User: The target is Vipericidin from Anolis, possibly just one domain of it. How does a nanobody cover a site where exposed hydrophobic side chains lie among polar groups that need hydrogen-bond partners?

Target: MERCWVSLLLLGSVSANVFLRDTPPLSYNKAQVAVVKQFNIEATPPNLYRLVSADPVPKWNPTSSDFQSFPLKIKETVCHGDPEKIKVDKCAFKANGITQTCTAGYQYKGGNPPKAQTFILCKKVK

Starting nanobody: QVQLVETGGGLVQPGGSLRLSCTASGFNSSKSDMTWYRQAPGKQRELVAVISSDGKEANYTDSVRGRFTISRDNTKNMVYLQMNSLKPEDTAVYYCNVLNSGSWGQGTQVTVSS

Expert: It needs both nonpolar packing and well-placed polar groups. At the start, binder Y37, L47, V50 and L99 between them cover target F67, F119 and L121, with hydrogen bonds nearby. Numbering is sequential along each chain, not by an antibody scheme. Every structure and effect here is computed, and none comes from a binding measurement.

User: With the starting nanobody as the working design, what about D to G at position 33 and S to P at position 52?

Expert: The pair is predicted to weaken binding greatly. Binder D33 in CDR1 hydrogen-bonds to target T103, and S52 in CDR2 grazes target L121. Glycine removes the bonding side chain and proline constrains the backbone. Either could matter, but the mutant has no reliable pose, so its contacts are unknown.

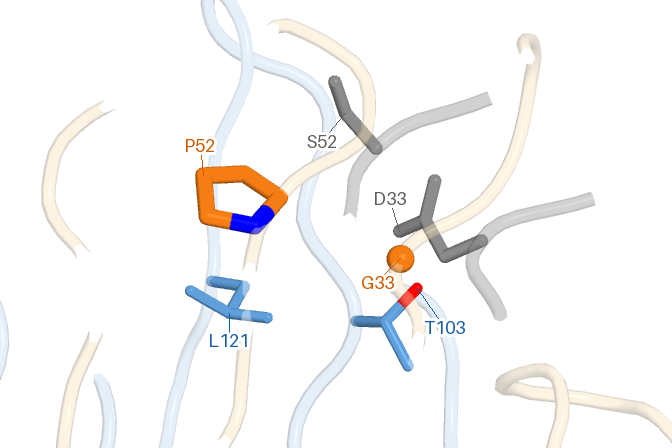
D to G at position 33 and S to P at position 52 near target T103 and L121, with old side chains gray, new ones orange and the target blue. Throughout, dashed lines are the polar contacts of just the one model drawn; the text counts only contacts that most of the models share.

User: And E to L at position 57 with N to E at position 59?

Expert: Predicted binding weakens. In CDR2, E57 hydrogen-bonds to target S13 and N59 to the backbone of target S15. The mutant's placement is uncertain, but neither leucine's hydrocarbon nor glutamate's charge would necessarily preserve those bonds.

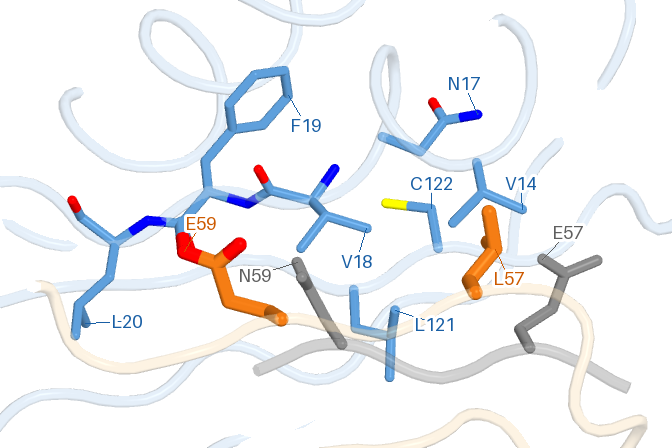
E to L at position 57 and N to E at position 59, with target V18, F19 and L121.

User: What about D to N at position 33, D to S at position 54 and E to D at position 57?

Expert: These are predicted to weaken binding sharply, leaving no dependable pose. Binder D54 has no steady contact to lose. Neutralizing D33 or shortening E57 might disturb their bonds to target T103 and S13.

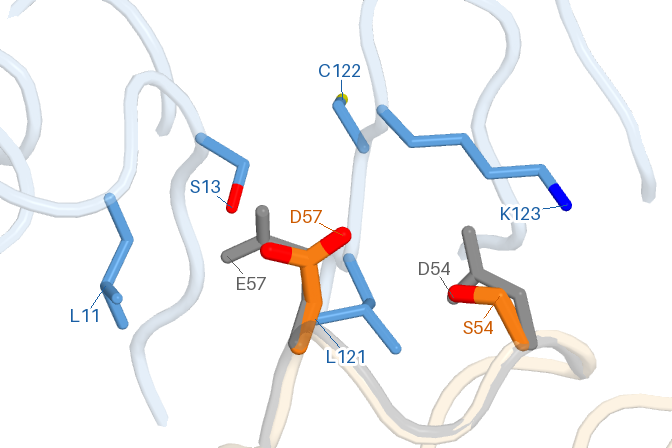
E to D at position 57 and D to S at position 54, overlaid on the earlier pose near target S13 and K123.

User: How about E to Q at position 57 and N to D at position 100?

Expert: This mutant is predicted to weaken binding. Binder E57 bonds to target S13, while N100 in CDR3 only brushes target S69. Both swaps keep shape and alter charge, and without a trustworthy pose the cause is unclear.

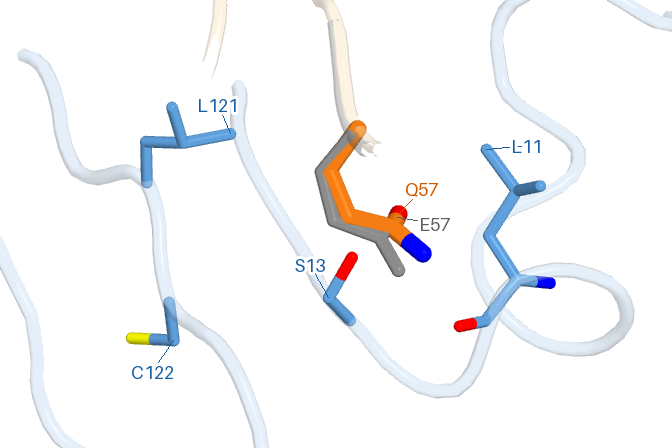
E to Q at position 57, overlaid on the earlier pose near target S13 and L121.

User: Suppose we take D to F at position 33 and E to F at position 57?

Expert: Binding is predicted to weaken severely, and no clear pose emerges. Phenyl rings cannot supply side-chain hydrogen bonds to target T103 and S13, and their bulk may also interfere.

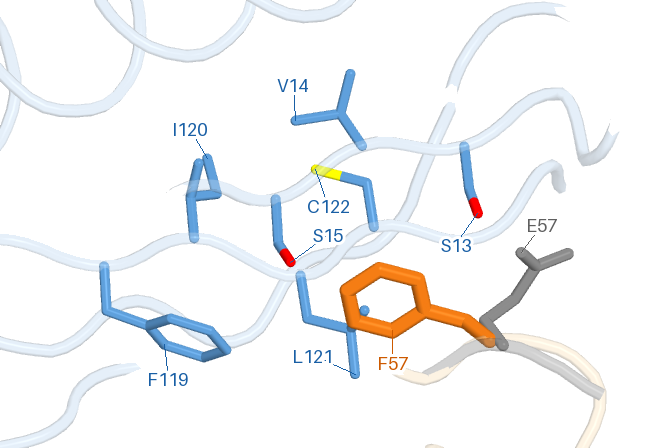
E to F at position 57, overlaid on the earlier pose near target S13, F119 and L121.

User: And E to D at position 57 with L to T at position 99?

Expert: Together they are predicted to weaken binding substantially. Binder L99 in CDR3 rests against target T103 and F119. Smaller, more polar threonine might cover them poorly, though the pose is unresolved and position 57 also changes.

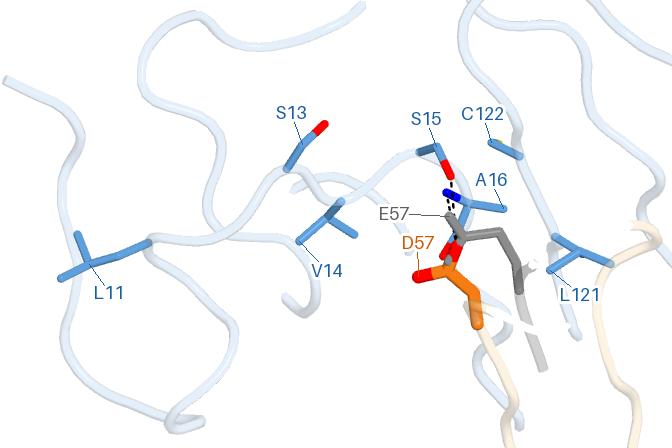
E to D at position 57, with target S13, S15 and L121.

User: What about E to Q at position 57, N to H at position 59 and N to D at position 100?

Expert: This combination is predicted to strengthen binding greatly and becomes the working design. Binder Q57 leaves target S13 to lie against L121 and hydrogen-bond to the C122 backbone. Binder H59 trades target S15 for packing on V18 and F119 and a hydrogen bond to E42, a dual role that suits a ring with polar nitrogens. Binder D100 now bonds to target S69.

The wider interface shifts too. Binder E46 gains a salt bridge to target K109, S52 meets target L121, and L47 bonds through its backbone to target Q107 while leaving F67. Binder L99 loses its backbone bond to target S69.

Q57 and D100 alone are predicted to weaken binding, so H59 makes the difference in this background. Whether it needs those partners is untested.

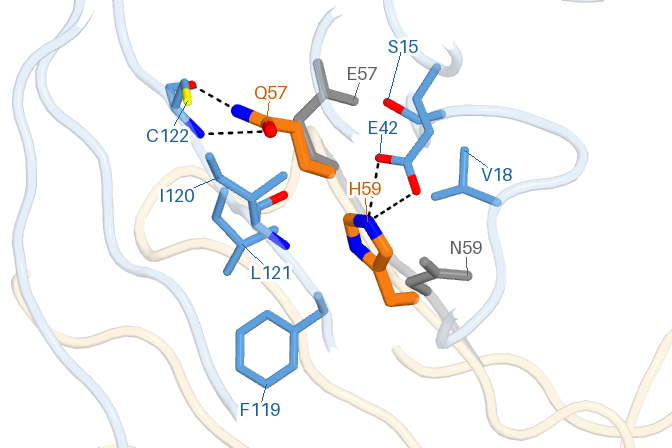
N to H at position 59 and E to Q at position 57, with the old binder overlaid on the new pose near target V18, E42, F119 and C122.

User: From there, what of S to H at position 52, S to V at position 53 and L to N at position 99?

Expert: They are predicted to weaken binding heavily, with no credible pose. Binder S52 sits against target L121, S53 skims target K123, and L99 now covers target F67, T103 and F119. Histidine might crowd the first spot, and asparagine seems too polar for the last.

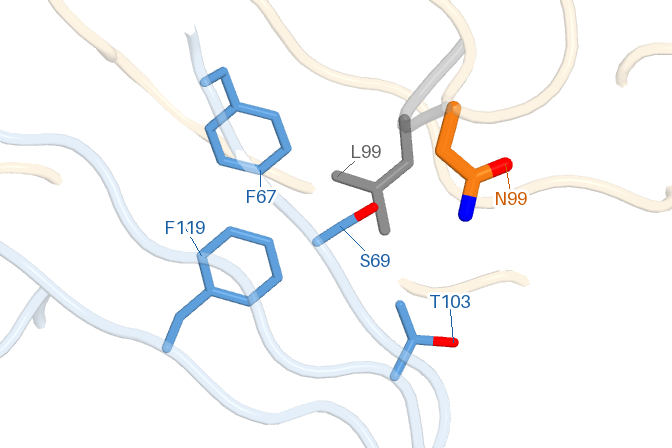
L to N at position 99, overlaid on the earlier pose among target F67, T103 and F119.

User: And S to V at position 52, K to T at position 56 and L to Y at position 99?

Expert: Predicted binding weakens dramatically, and the pose is undetermined. Binder K56 has no lasting contact. Valine adds bulk beside target L121, and tyrosine may not fit leucine's place by target F67 and F119.

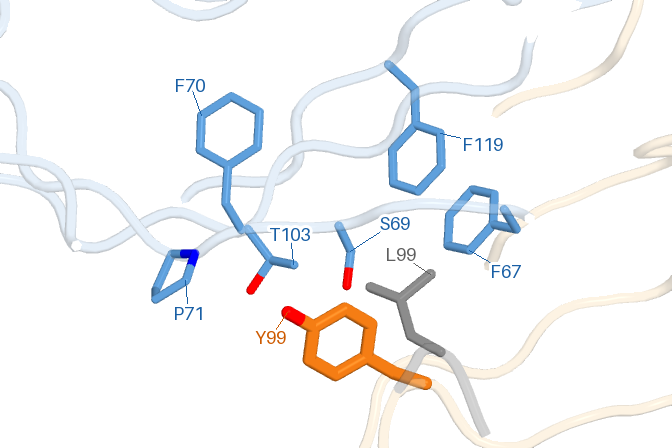
L to Y at position 99, overlaid on the earlier pose near target F67, S69 and F119.

User: What about S to F at position 29 and A to T at position 58?

Expert: These are predicted to strengthen binding, and both enter the working design. Binder position 29 in CDR1 makes no steady contact either way. In CDR2, A58 grazes target V18, and T58 also brushes A16 and N17. Such faint contacts explain little, and neither mutation can be credited alone.

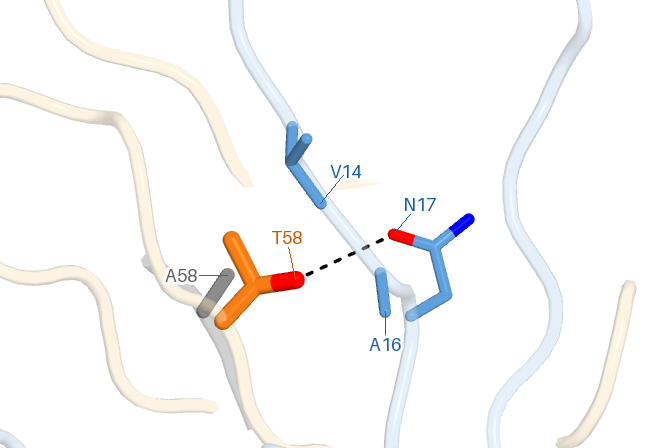
A to T at position 58, with target V14, A16 and N17.

User: Then I to V at position 51 and T to I at position 58?

Expert: Predicted binding is essentially unchanged, so the working design stays. Binder V51 loses a marginal touch on target L121, and I58 still skims target N17 and V18. Both positions seem peripheral, and threonine's hydroxyl appears dispensable.

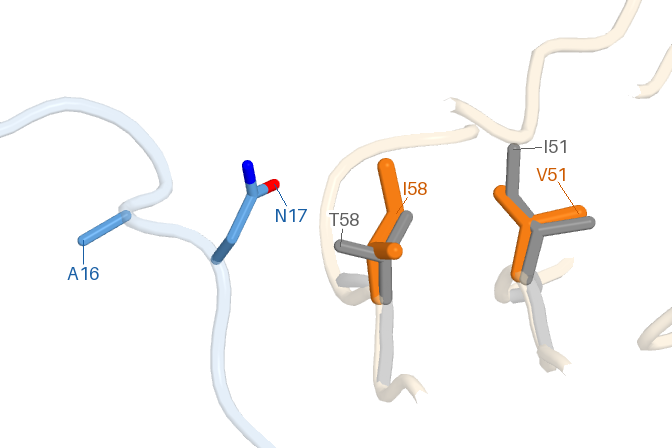
T to I at position 58 and I to V at position 51, with target A16 and N17.

User: How about K to D at position 56, T to A at position 58 and H to N at position 59?

Expert: This mutant is predicted to weaken binding markedly. Binder D56 loses a faint contact with target S15, while A58 keeps threonine's light contacts. Binder N59 touches target V18 and bonds to its backbone, but lacks histidine's contacts with F119 and E42. Binder Y60 also loses its backbone bond to target V18 and its packing on F19, and L47 its bond to target Q107. Losing the ring is a plausible cause, though not isolated.

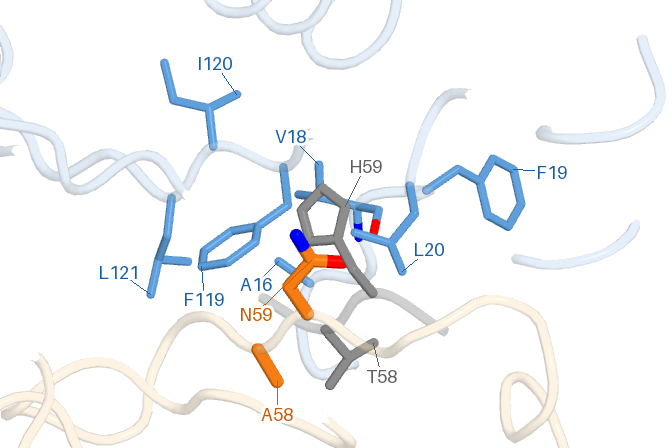
H to N at position 59 and T to A at position 58, with target A16, V18 and F119.

User: And D to S at position 33 with H to Y at position 59?

Expert: The pair is predicted to weaken binding steeply, with no settled pose. Binder D33 now lies against target L121, which serine may not reach. Tyrosine keeps a ring, but may be too long to reproduce histidine's bond to target E42.

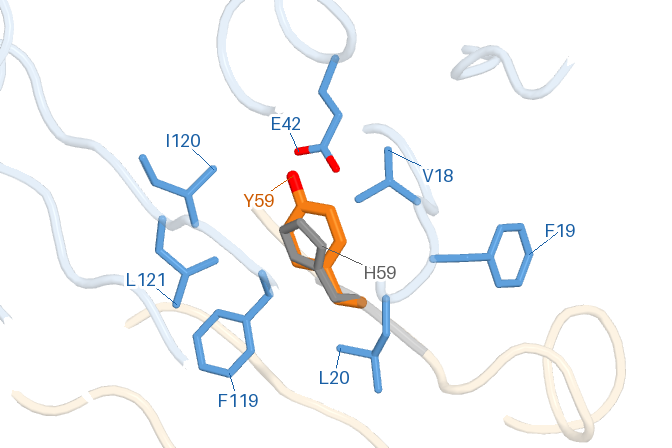
H to Y at position 59, overlaid on the earlier pose near target V18, E42 and F119.

User: What about D to P at position 33, Q to F at position 57 and H to N at position 59?

Expert: Binding is predicted to weaken greatly. The mutant cannot be placed reliably, but all three original residues touch target L121 or F119. The changes also put the hydrogen bonds to target C122 and E42 at risk.

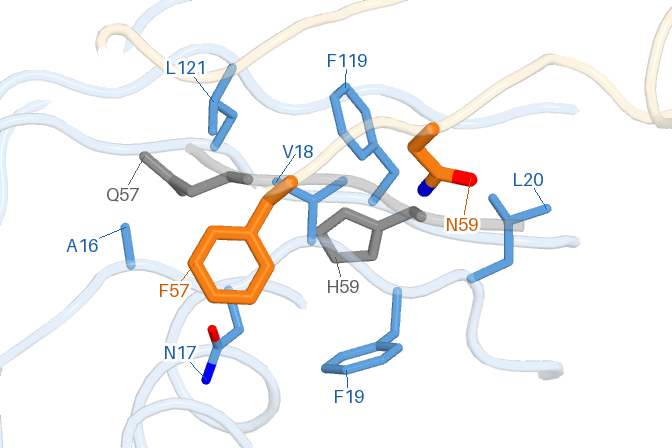
H to N at position 59 and Q to F at position 57, with target V18, F119 and L121.

User: And Q to R at position 57 with D to T at position 100?

Expert: These are predicted to weaken binding considerably, and the pose is uncertain. Arginine replaces the amide bonded to target C122 with a positive charge, perhaps unwelcome near target K123. Threonine may not reproduce D100's bond to target S69 or its packing on F67.

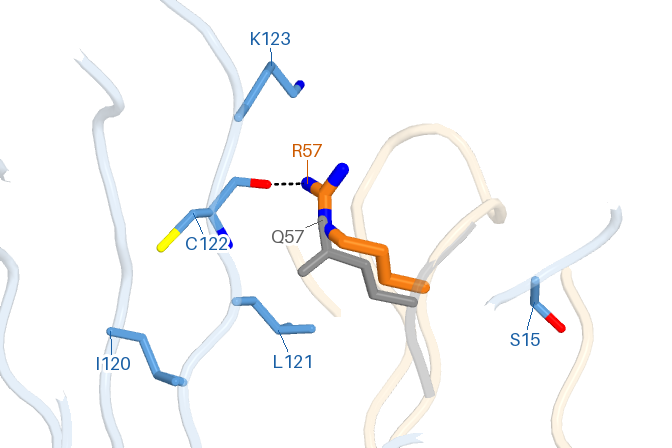
Q to R at position 57, with target L121, C122 and K123.

User: What of Q to T at position 57 and H to N at position 59?

Expert: Predicted binding weakens sharply, without a convincing pose. Both replacements can hydrogen-bond but are smaller, suggesting that polarity needs enough reach to meet target C122 and E42.

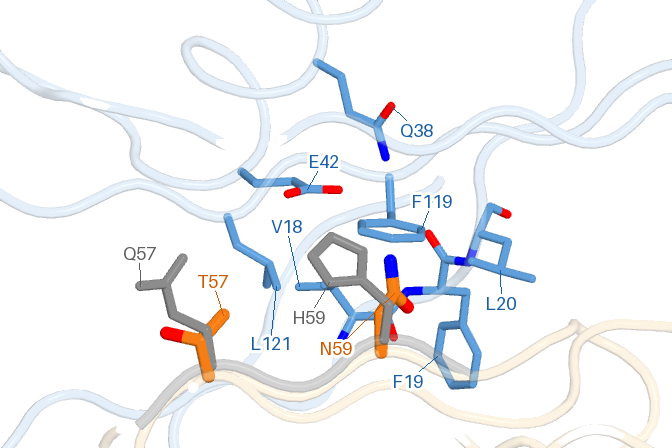
H to N at position 59 and Q to T at position 57, overlaid on the earlier pose near target V18, E42 and L121.

User: How about S to L at position 52, S to R at position 53 and L to F at position 99?

Expert: They are predicted to weaken binding severely, and no firm pose results. Binder S53 now hydrogen-bonds to target K123, which arginine could repel. The other two add bulk by target L121 and F119, where crowding may outweigh hydrophobicity.

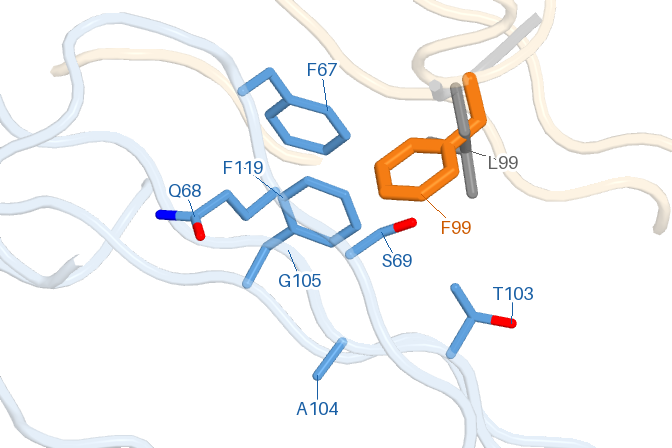
L to F at position 99, overlaid on the earlier pose among target F67, T103 and F119.

User: And Q to F at position 57 with D to M at position 100?

Expert: This mutant is predicted to weaken binding greatly. Its pose is unresolved, but the nonpolar replacements cannot match the hydrogen bonds to target C122 and S69, whatever packing they offer.

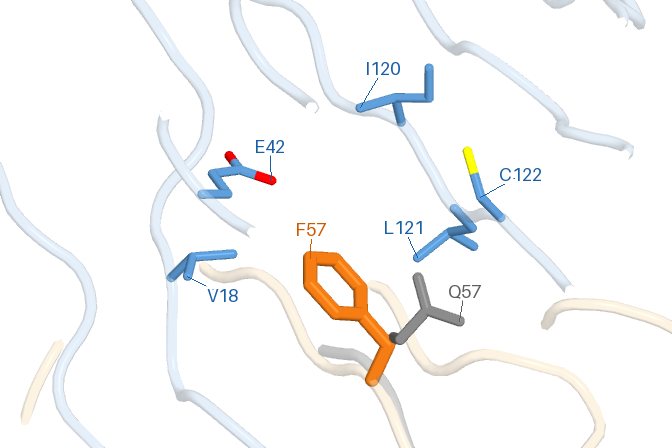
Q to F at position 57, overlaid on the earlier pose near target L121 and C122.

User: Which design is best overall?

Expert: The one carrying F29, Q57, T58, H59 and D100. It has a confidently modelled interface and is predicted to bind much more strongly than the start.

Final sequence: QVQLVETGGGLVQPGGSLRLSCTASGFNFSKSDMTWYRQAPGKQRELVAVISSDGKQTHYTDSVRGRFTISRDNTKNMVYLQMNSLKPEDTAVYYCNVLDSGSWGQGTQVTVSS

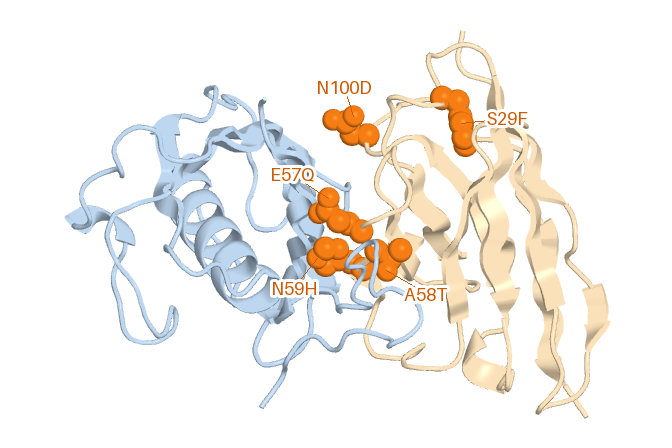
The whole final complex, with the target pale blue, the binder pale orange and side chains that differ from the start as orange spheres.

User: So what does this target want from a binder?

Expert: The predictions favor close packing over target F67, F119 and L121, bordered by hydrogen bonds. The clearest preference is histidine at binder position 59, touching target V18 and F119 while bonding to E42. Alongside it, they favor a long neutral amide at 57 for the target C122 backbone, aspartate at 100 for target S69, leucine at 99, aspartate at 33 and small serines at 52 and 53.

The framework contributes too, though it is never varied. Binder Y37 and L47 provide packing, E46 pairs with target K109, and Y60 makes backbone bonds to target V18 and L20. Positions 51 and 58 look more tolerant.

The predictions argue against extra bulk at 52 and 99, shorter or nonpolar residues at 57 and 59, and positive charge near target K123. Because these mutations come in groups, each individual preference remains an inference.